# Side-Chain Changes in a Nanobody Against an Antirestriction Protein

The target is an antirestriction protein from Geomicrobium sp. JCM 19055, and the binder is a nanobody.

Target sequence: MLQSNQELGDFNILVDCCDELEDAVKLFEEGNYLIHEASTDEELGHSLMEARGYLDHLPEEVTYCFDYDDYGFQEQCNGLFYKGSEHYIEVI

Starting binder sequence: EVQLVESGGGLVQPGGSLRLSCAASGRTSSVDRMGWYRQAPGKGRELVAGIQVRNGRTGYADSVKGRFTISRDNAKNTLYLQMNSLRPEDTAVYYCAFNLESSRRGPLNSADYWGQGTLVTVSS

The predicted pose of the binder on its target:
């Protein structure tokens, strides 16, 4: 589940995901990020749909059939993301 | 080690088209994602278009959807970007970039291998 950008331990996740410590520090200080617990594009797609509230109003059969893998990939093409082994960082 | 060489940039009028090519050499067997990025003067590098190697799916930044098309050669050593309906705001240095399957980087902010870049100028 997504957490606020000021939760304890966020910085360690940012450091793990970002290429440079400088990027992690800037993100943590600015607070303009979301952490997605996801290891694959499919899991990211699910996390994005959930975080954005899109799953709240759809029948389960629709959300079960949704192409989360494609959604995760497509959103990375239009936003800034860092990827670690078990997390993606979305820069908002 | 992968080496990437872009070509096809140049000066074009608004509304025109260009096709960029990225020739890849070296060991590409572990490449998971391929992409085109651009960087305008004074701005950060941004992803323009990407392709997932495993399934061939393509994705585009909203600013270029419907105008740009990413594709790759069946031989898997050349990546293309067809740019149509060009606008002055498309002016940038364009880079191709490859990410390995083992990379901890997303396709948007960093890649394992980069080309040298090719300049596209859209001006009347």
């Amino acid at each position: 589940m997504l957490q606020s950008n000021q939760e304890l331990g966020d910085f360690n996740i940012l450091v793990d995901c970002c290429d440079e410590l400088e990027d992690a520090v800037k993100l943590f200080e600015e607070g303009n990020y979301l952490i997605h617990e996801a290891s694959t594009d499919e899991e990211l797609g699910h996390s994005l749909m959930e975080a954005r509230g899109y799953l709240d109003h759809l029948p389960e059969e629709v959300t079960y059939c949704f192409d989360y893998d494609d959604y995760g990939f497509q959103e990375q093409c239009n936003g800034l993301f860092y990827k670690g082994s078990e997390h993606y960082i979305e820069v908002i | 080690e992968v080496q990437l060489v872009e070509s096809g940039g140049g000066l074009v009028q608004p509304g025109g088209s260009l096709r960029l090519s990225c020739a890849a050499s070296g060991r590409t067997s572990s490449v998971d994602r391929m992409g085109w990025y651009r960087q305008a003067p004074g701005k950060g590098r941004e992803l323009v278009a990407g392709i997932q190697v495993r399934n061939g799916r393509t994705g585009y930044a909203d600013s270029v959807k419907g105008r740009f098309t990413i594709s790759r050669d069946n031989a898997k050593n050349t990546l293309y970007l067809q740019m149509n309906s060009l606008r002055p705001e498309d002016t940038a240095v364009y880079y191709c970039a490859f990410n390995l399957e083992s990379s901890r980087r997303g396709p948007l902010n960093s890649a394992d291998y980069w080309g040298q870049g090719t300049l596209v100028t859209v001006s009347s």

Every structure and binding outcome described here is computed by a prediction model, not measured in a laboratory. Residues are numbered sequentially along each chain.

## Asn109→Tyr

Binder residue Asn109 sits in CDR3, where it packs against target residues Leu80 and Tyr82. This step replaces its small polar side chain with a large aromatic one. The change is expected to reduce affinity, so the parent sequence stays as it was. The model no longer places the complex with confidence, so Tyr109 has no contacts that can be read. The larger ring may simply be too bulky for this spot.

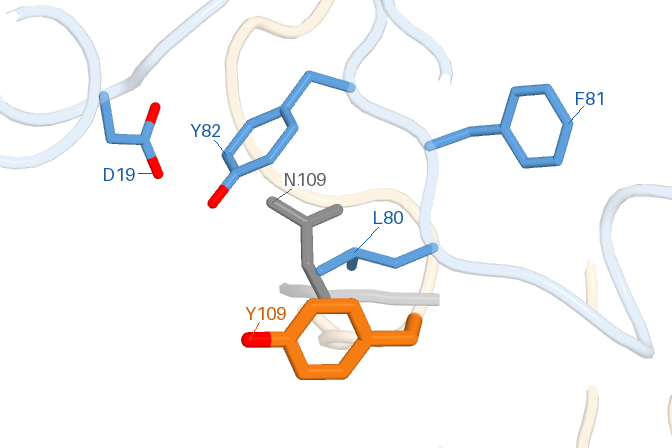
Asn109→Tyr near target residues Asp19, Leu80, Phe81 and Tyr82, with the old side chain gray, the new one orange and the target blue. Only one of the repeated predictions is pictured each time, with dashes for its possible hydrogen bonds; the text goes by what most predictions agree on, which may be fewer bonds.

## Arg57→Ser + Gly59→Ala + Arg105→Leu + Asn109→Asp

In CDR2, binder Arg57 forms salt bridges with target Asp67 and Asp69 and packs on Asp70, while Gly59 lies lightly against Phe73, Gln74 and Cys77. In CDR3, Arg105 pairs with Asp19, and Asn109 packs on Leu80 and Tyr82. Predicted affinity is lower with all four changes, and none is kept. No reliable pose emerges. The set removes two positive charges and adds a negative one opposite an acidic surface, a likely handicap, though the four effects can't be separated.

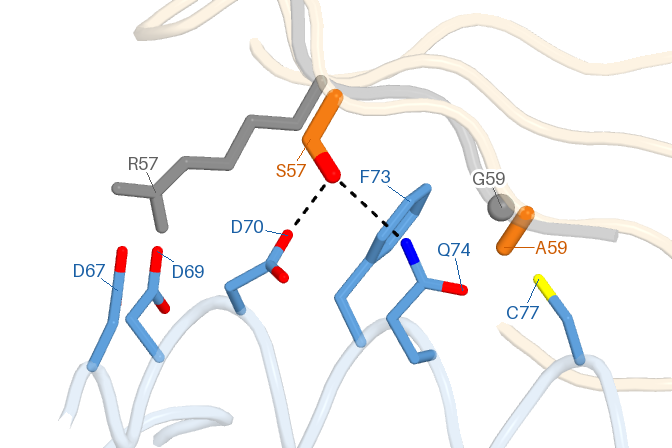
Arg57→Ser and Gly59→Ala near target residues Asp67, Asp69, Asp70, Phe73, Gln74 and Cys77.

## Ile51→Val + Arg54→Trp + Arg105→Thr + Asn109→Leu

Binder Ile51 and Arg54 belong to CDR2: the first only grazes target Phe73, and the second forms a salt bridge with Asp69. In CDR3, Arg105 again pairs with Asp19, and Asn109 packs on Leu80 and Tyr82. The combination is expected to hurt, and the parent sequence is unchanged. The predicted arrangement is too uncertain to show what the new side chains touch. Two arginines that face aspartates become neutral, which probably contributes, but no single change can be blamed.

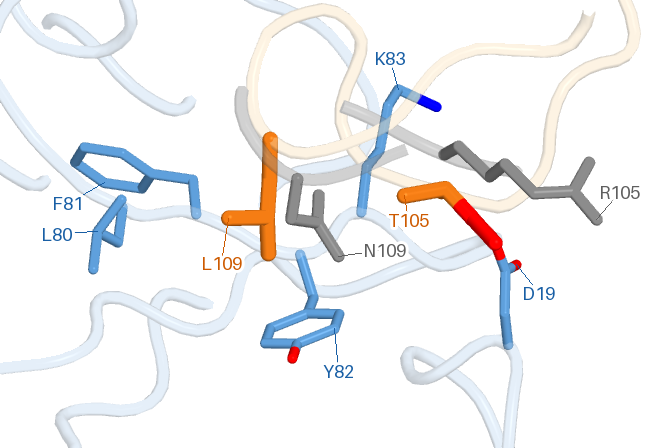
Arg105→Thr and Asn109→Leu near target residues Asp19, Leu80, Phe81, Tyr82 and Lys83.

## Arg54→Tyr

This step tests CDR2 residue Arg54 alone, exchanging its salt bridge with target Asp69 for an uncharged aromatic side chain. Predicted affinity is essentially unchanged, and the parent sequence keeps Arg54. The contacts of Tyr54 can't be read with confidence. Binder Arg57 also pairs with Asp69 in the parent, so it may cover for the missing charge.

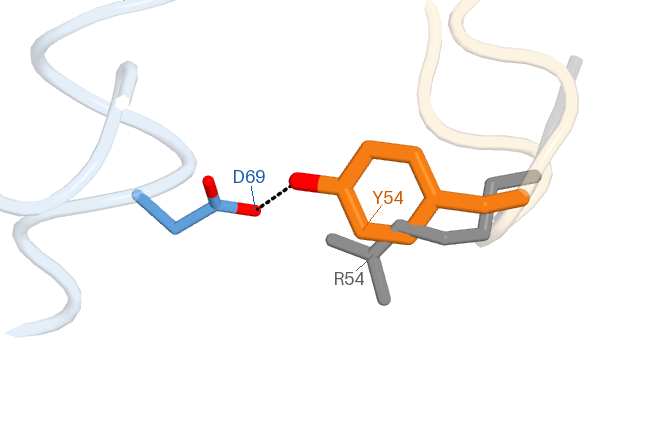
Arg54→Tyr near target residue Asp69.

## Asn55→Ile + Gly59→Lys + Leu108→Ile + Ser110→His

Two changes fall in CDR2, where binder Asn55 sits at the edge of target Asp69 and Gly59 lies close to Phe73, Gln74 and Cys77. Two fall in CDR3, where Leu108 packs on Gln76, Cys77 and Phe81, and Ser110 makes slight contact with Asp19. Together they are expected to reduce affinity, and all are dropped. The model gives no trustworthy pose. Ile108 is as hydrophobic as the leucine it replaces, so lost hydrophobicity there is not the explanation, and the contacts offer no clear alternative.

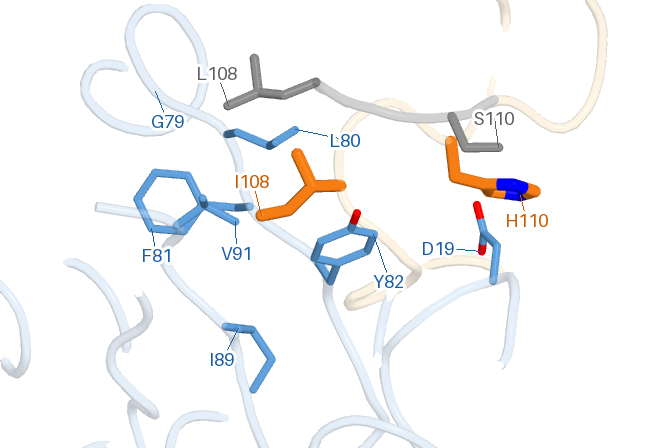
Leu108→Ile and Ser110→His, laid onto the earlier design's pose, near target residues Asp19, Gly79, Leu80, Phe81, Tyr82, Ile89 and Val91.

## Gly50→Asn + Gln52→Arg + Glu101→Asp

In CDR2, binder Gly50 lightly touches target Phe73, while Gln52 hydrogen-bonds to Asp41 and packs on Phe73. Glu101, in CDR3, has no steady contact with the target. Predicted affinity is much higher, and all three changes are carried into the new parent sequence. Asn50 now packs on Phe73. Arg52 keeps its packing there and forms salt bridges with both Asp41 and Asp69, while Asp101 still touches nothing steadily. Elsewhere, Pro107 gains packing on Phe81, Leu108 trades Gln76 for Tyr82, the side chain of Asn109 hydrogen-bonds to the backbone of Cys17, and Arg57 gives up Asp69. A positive charge between two aspartates is a plausible source of the gain, but the step doesn't isolate it.

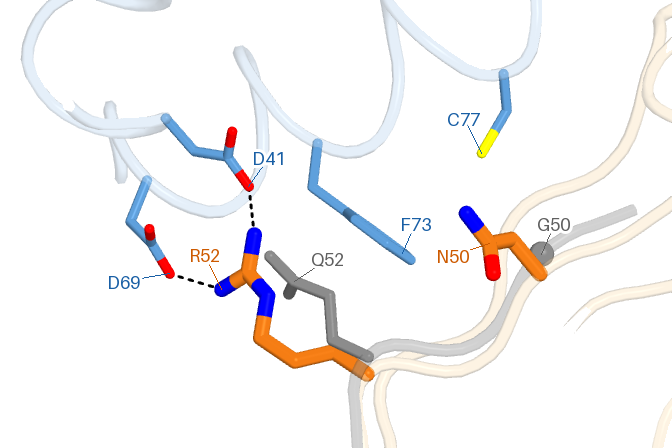
Gly50→Asn and Gln52→Arg near target residues Asp41, Asp69, Phe73 and Cys77.

## Arg52→Trp

The newly introduced Arg52 is now tested alone. In the parent it bridges target Asp41 and Asp69 and packs on Phe73. Tryptophan here is expected to hurt badly, so Arg52 stays. The pose becomes unreliable. Tryptophan could in principle stack on Phe73, but it has no positive charge to offer the two aspartates, which is the likely problem.

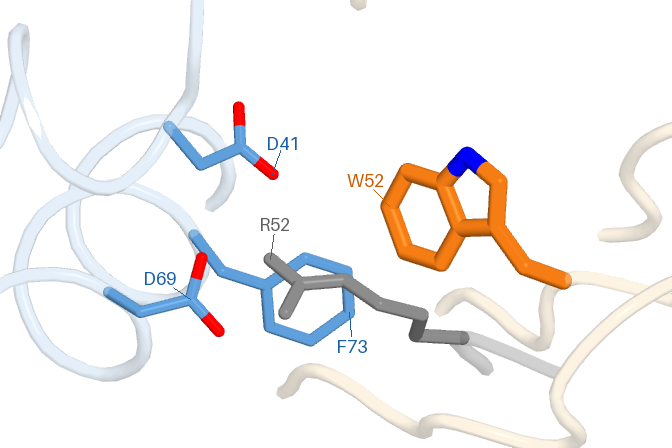
Arg52→Trp near target residues Asp41, Asp69 and Phe73.

## Arg33→Phe

Binder Arg33, in CDR1, forms a salt bridge with target Asp41 and packs on Phe73. The change removes its charge and puts an aromatic ring in its place. It is expected to enhance affinity, and Phe33 joins the parent sequence. Phe33 shows no steady target contact in this model, so the contacts don't explain the gain. Arg52 also pairs with Asp41, which may be why losing Arg33 is affordable.

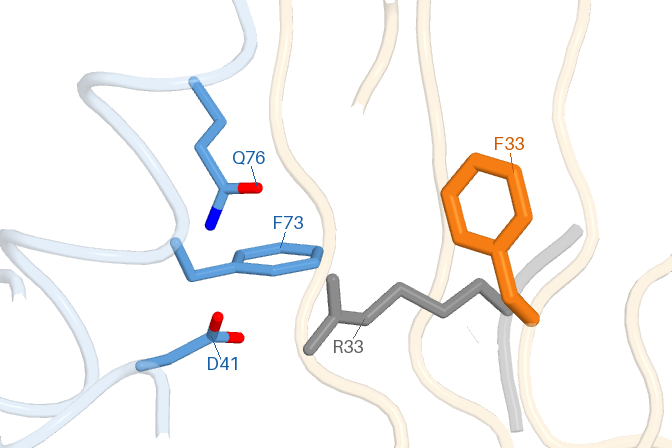
Arg33→Phe near target residues Asp41, Phe73 and Gln76.

## Arg54→Phe + Arg57→Ser + Pro107→Tyr + Asn109→Trp

In CDR2, binder Arg54 now only skims target Asp69, while Arg57 pairs with Asp67 and Asp70 and packs on the latter. In CDR3, Pro107 packs on Gln76 and Phe81. Asn109 packs on Asp19 and Tyr82, and its side chain hydrogen-bonds to Asp19 and to the backbone of Cys17 and Lys83. Predicted affinity is far lower, and the parent sequence stands. No dependable contacts remain to compare. Losing two positive charges beside an acidic stretch probably matters, but the CDR3 changes could weigh as much.

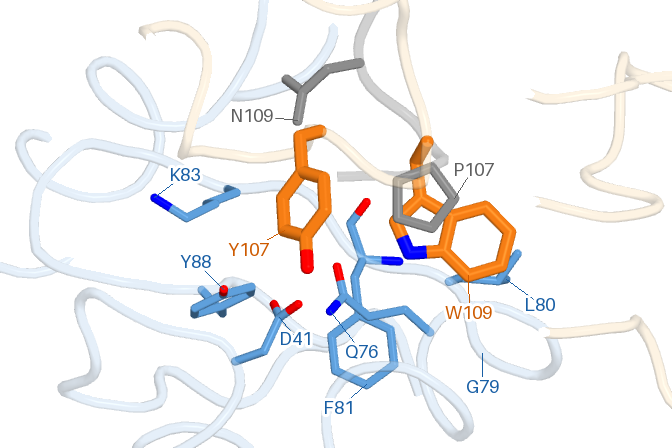
Pro107→Tyr and Asn109→Trp, laid onto the earlier design's pose, near target residues Asp41, Gln76, Gly79, Leu80, Phe81, Lys83 and Tyr88.

## Arg52→Leu + Arg57→Lys + Ser110→Val

Binder Arg52 holds target Asp41 and Asp69 and packs on Phe73; its CDR2 neighbor Arg57 pairs with Asp67 and Asp70. In CDR3, the backbone of Ser110 hydrogen-bonds to Asp19. This trio is expected to reduce affinity sharply, and it is discarded. The model can't settle on a pose. Lys57 keeps its positive charge but Leu52 does not, so position 52 is the likelier weak point, though not a proven one.

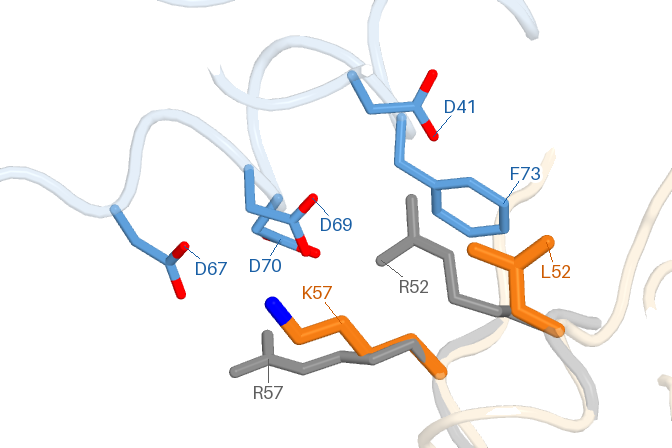
Arg52→Leu and Arg57→Lys, laid onto the earlier design's pose, near target residues Asp41, Asp67, Asp69, Asp70 and Phe73.

## Arg52→Asn + Arg57→Asn + Pro107→Gly + Asn109→Ile

The same two CDR2 arginines, with their salt bridges to target Asp41, Asp69, Asp67 and Asp70, both become asparagine. In CDR3, Pro107 gives up a side chain that packs on Gln76 and Phe81, and Asn109 gives up its hydrogen bonds to Asp19 and to the backbone of Cys17 and Lys83. The set is expected to hurt severely, and nothing is kept. The interface can't be modelled with confidence. Asparagine is polar but uncharged, so it probably can't replace arginine opposite these aspartates; the CDR3 losses may add to the damage.

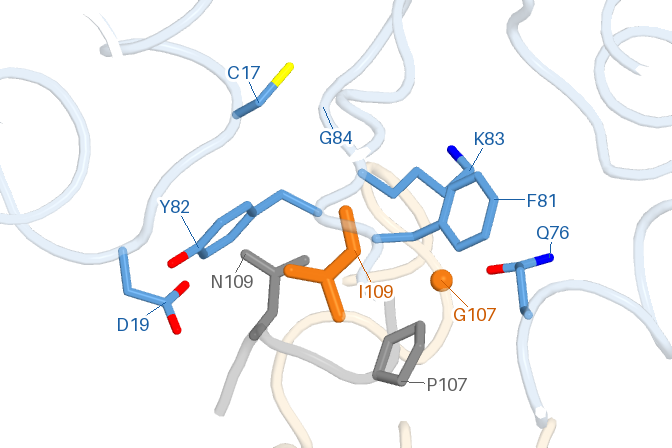
Pro107→Gly and Asn109→Ile, laid onto the earlier design's pose, near target residues Cys17, Asp19, Gln76, Phe81, Tyr82, Lys83 and Gly84.

## Gly106→Asn

Binder Gly106, in CDR3, lies lightly against target Gln76, Phe81, Tyr82 and Lys83. This step gives it a polar side chain. Predicted affinity drops steeply, and Gly106 is retained. Asn106 does make contacts: its side chain hydrogen-bonds to the backbone of Gly79 and Phe81, and it packs on Leu80. But the pose shifts. Leu108 moves onto Cys77 and Asn78, Asn50 leaves Phe73, and the backbone hydrogen bonds from Thr58 to Gln74 and from Asp62 to Asn78 disappear. The local gains seem to cost more than they return.

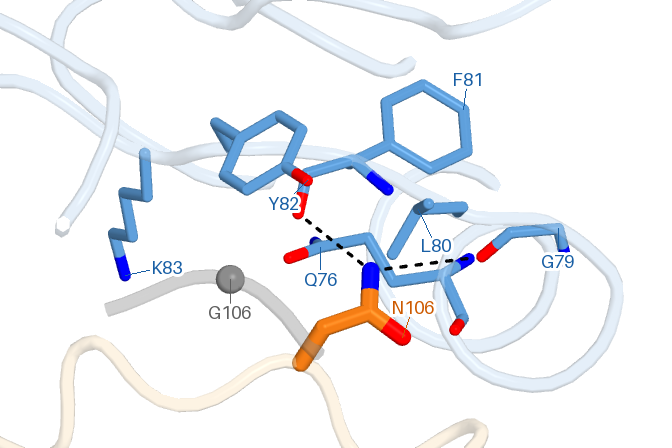
Gly106→Asn near target residues Gln76, Gly79, Leu80, Phe81, Tyr82 and Lys83.

## Gly59→Asp + Arg105→Met + Gly106→Ser + Ser110→Ala

In CDR2, binder Gly59 rests near target Phe73, Gln74 and Cys77. In CDR3, Arg105 forms a salt bridge with Asp19, and its side chain hydrogen-bonds to the backbone of Cys17 and Lys83; Gly106 makes only light contacts, and the backbone of Ser110 hydrogen-bonds to Asp19. Together the changes are expected to reduce affinity greatly, and the parent sequence is untouched. No confident arrangement survives. Asp59 adds negative charge and Met105 removes positive charge, a poor match for an acidic site, but the shares can't be divided.

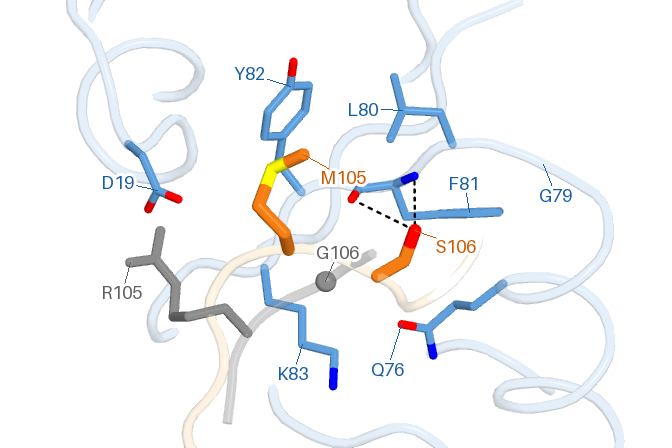
Arg105→Met and Gly106→Ser near target residues Asp19, Gln76, Gly79, Leu80, Phe81, Tyr82 and Lys83.

## Leu108→Phe

Binder Leu108, in CDR3, packs on target Leu80, Phe81, Tyr82 and Val91, and its backbone pairs with that of Phe81. The change swaps one hydrophobic side chain for a larger, aromatic one. It is expected to hurt strongly, and leucine remains. Phe108 packs on Phe73 and Gln76 instead, while Pro107 loses Gln76 and Phe81 and Asn109 loses its packing on Asp19. The ring's extra size probably disturbs how the loop sits.

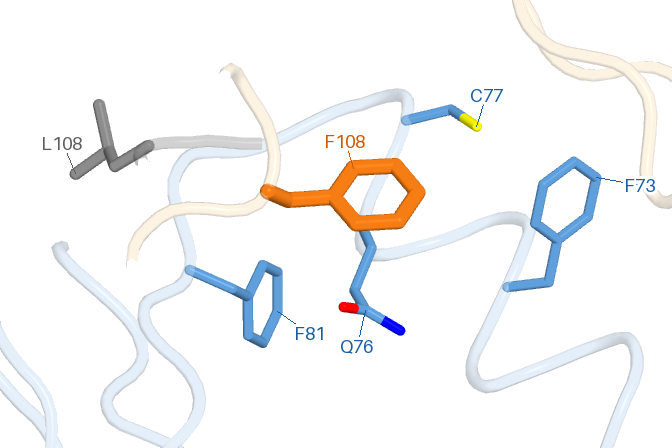
Leu108→Phe, with the old binder laid onto the new pose, near target residues Phe73, Gln76, Cys77 and Phe81.

## Arg52→Lys + Gly59→Tyr + Gly106→Lys + Ser110→Asp

Binder Arg52 pairs with target Asp41 and Asp69 and packs on Phe73, and Gly59 barely reaches Phe73, Gln74 and Cys77. In CDR3, Gly106 makes light contacts and the backbone of Ser110 hydrogen-bonds to Asp19. Predicted affinity is higher, and all four changes enter the parent sequence. Lys52 preserves both salt bridges and the packing. Tyr59 packs on Phe73, Gln74, Cys77 and Asn78 and hydrogen-bonds to Asn78. Lys106 touches the target only lightly, and Asp110 has no steady contact. Asn55 gains a hydrogen bond to Asp69 and Asn50 packs on Cys77, but Asp62 loses its contacts with Asn78, and Asp32 lies unfavorably close to Asp41. Tyr59 brings the most new contact, so it may drive the gain, but this isn't isolated.

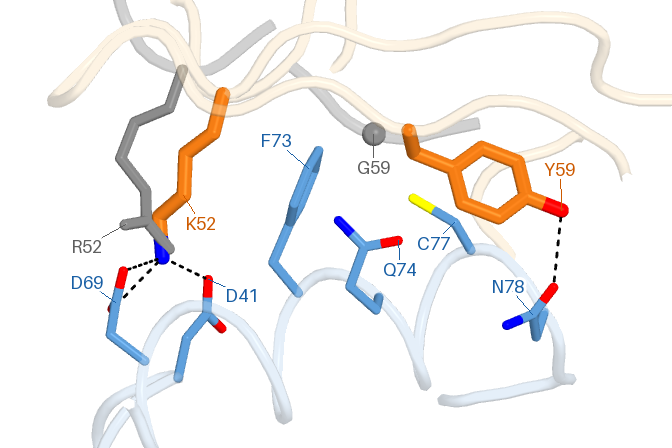
Arg52→Lys and Gly59→Tyr near target residues Asp41, Asp69, Phe73, Gln74, Cys77 and Asn78.

## Asn50→Asp + Arg54→His + Arg105→Leu

In CDR2, binder Asn50 packs on target Cys77 and Arg54 forms a salt bridge with Asp69. In CDR3, Arg105 pairs with Asp19, packs on Cys17, Cys18 and Asp19, and hydrogen-bonds through its side chain to the backbone of Val15, Asp16 and Cys18. The combination is expected to reduce affinity drastically, and it is rejected. The model loses its confident pose. Asp50 adds negative charge while Leu105 removes positive charge, again likely unhelpful against this target, with no way to rank the three.

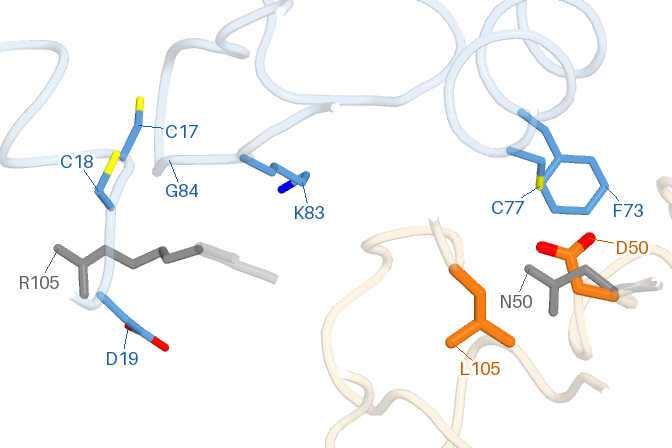
Asn50→Asp and Arg105→Leu, laid onto the earlier design's pose, near target residues Cys17, Cys18, Asp19, Phe73, Cys77, Lys83 and Gly84.

## The Final Design

The best design is the parent sequence left by the Arg52→Lys combination. Relative to the start it carries Phe33, Asn50, Lys52, Tyr59, Asp101, Lys106 and Asp110, and its predicted affinity is far higher.

Final binder sequence: EVQLVESGGGLVQPGGSLRLSCAASGRTSSVDFMGWYRQAPGKGRELVANIKVRNGRTYYADSVKGRFTISRDNAKNTLYLQMNSLRPEDTAVYYCAFNLDSSRRKPLNDADYWGQGTLVTVSS

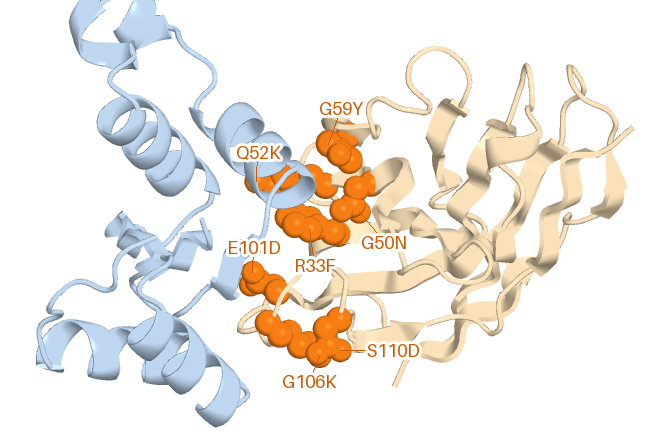
The whole final complex, target pale blue and binder pale orange, with side chains that differ from the start as orange spheres.

## What This Target Wants from a Binder

The predictions favor positive charge facing the target's aspartates. Position 52 is the clearest case: arginine and lysine both appear in improved designs, each reaching Asp41 and Asp69, while tryptophan alone is strongly unfavorable. Arginine at 57 and 105 also looks worth keeping, opposite Asp67 and Asp19, although every replacement there came with other changes. Arg54 is less certain, since tyrosine alone made no difference in the starting design.

Around Phe73 and Cys77, the predictions favor side chains that add contact. Tyr59 and Asn50 do so, though both arrived in groups. Phe33 helps on its own, and in the final model it packs on Phe73.

CDR3 calls for restraint. Leucine suits position 108, where phenylalanine alone hurts. Asparagine suits 109, where tyrosine alone hurts and other replacements fail only in company. At 106, asparagine alone is harmful, yet lysine is tolerated within an improved group, so added size by itself is not the fault.

What to avoid, then, is neutralizing position 52, adding negative charge near the aspartates without a clear reason, and enlarging 108 or 109 with aromatic rings. A new contact is no guarantee either: Asn106 gains several while the rest of the interface slips.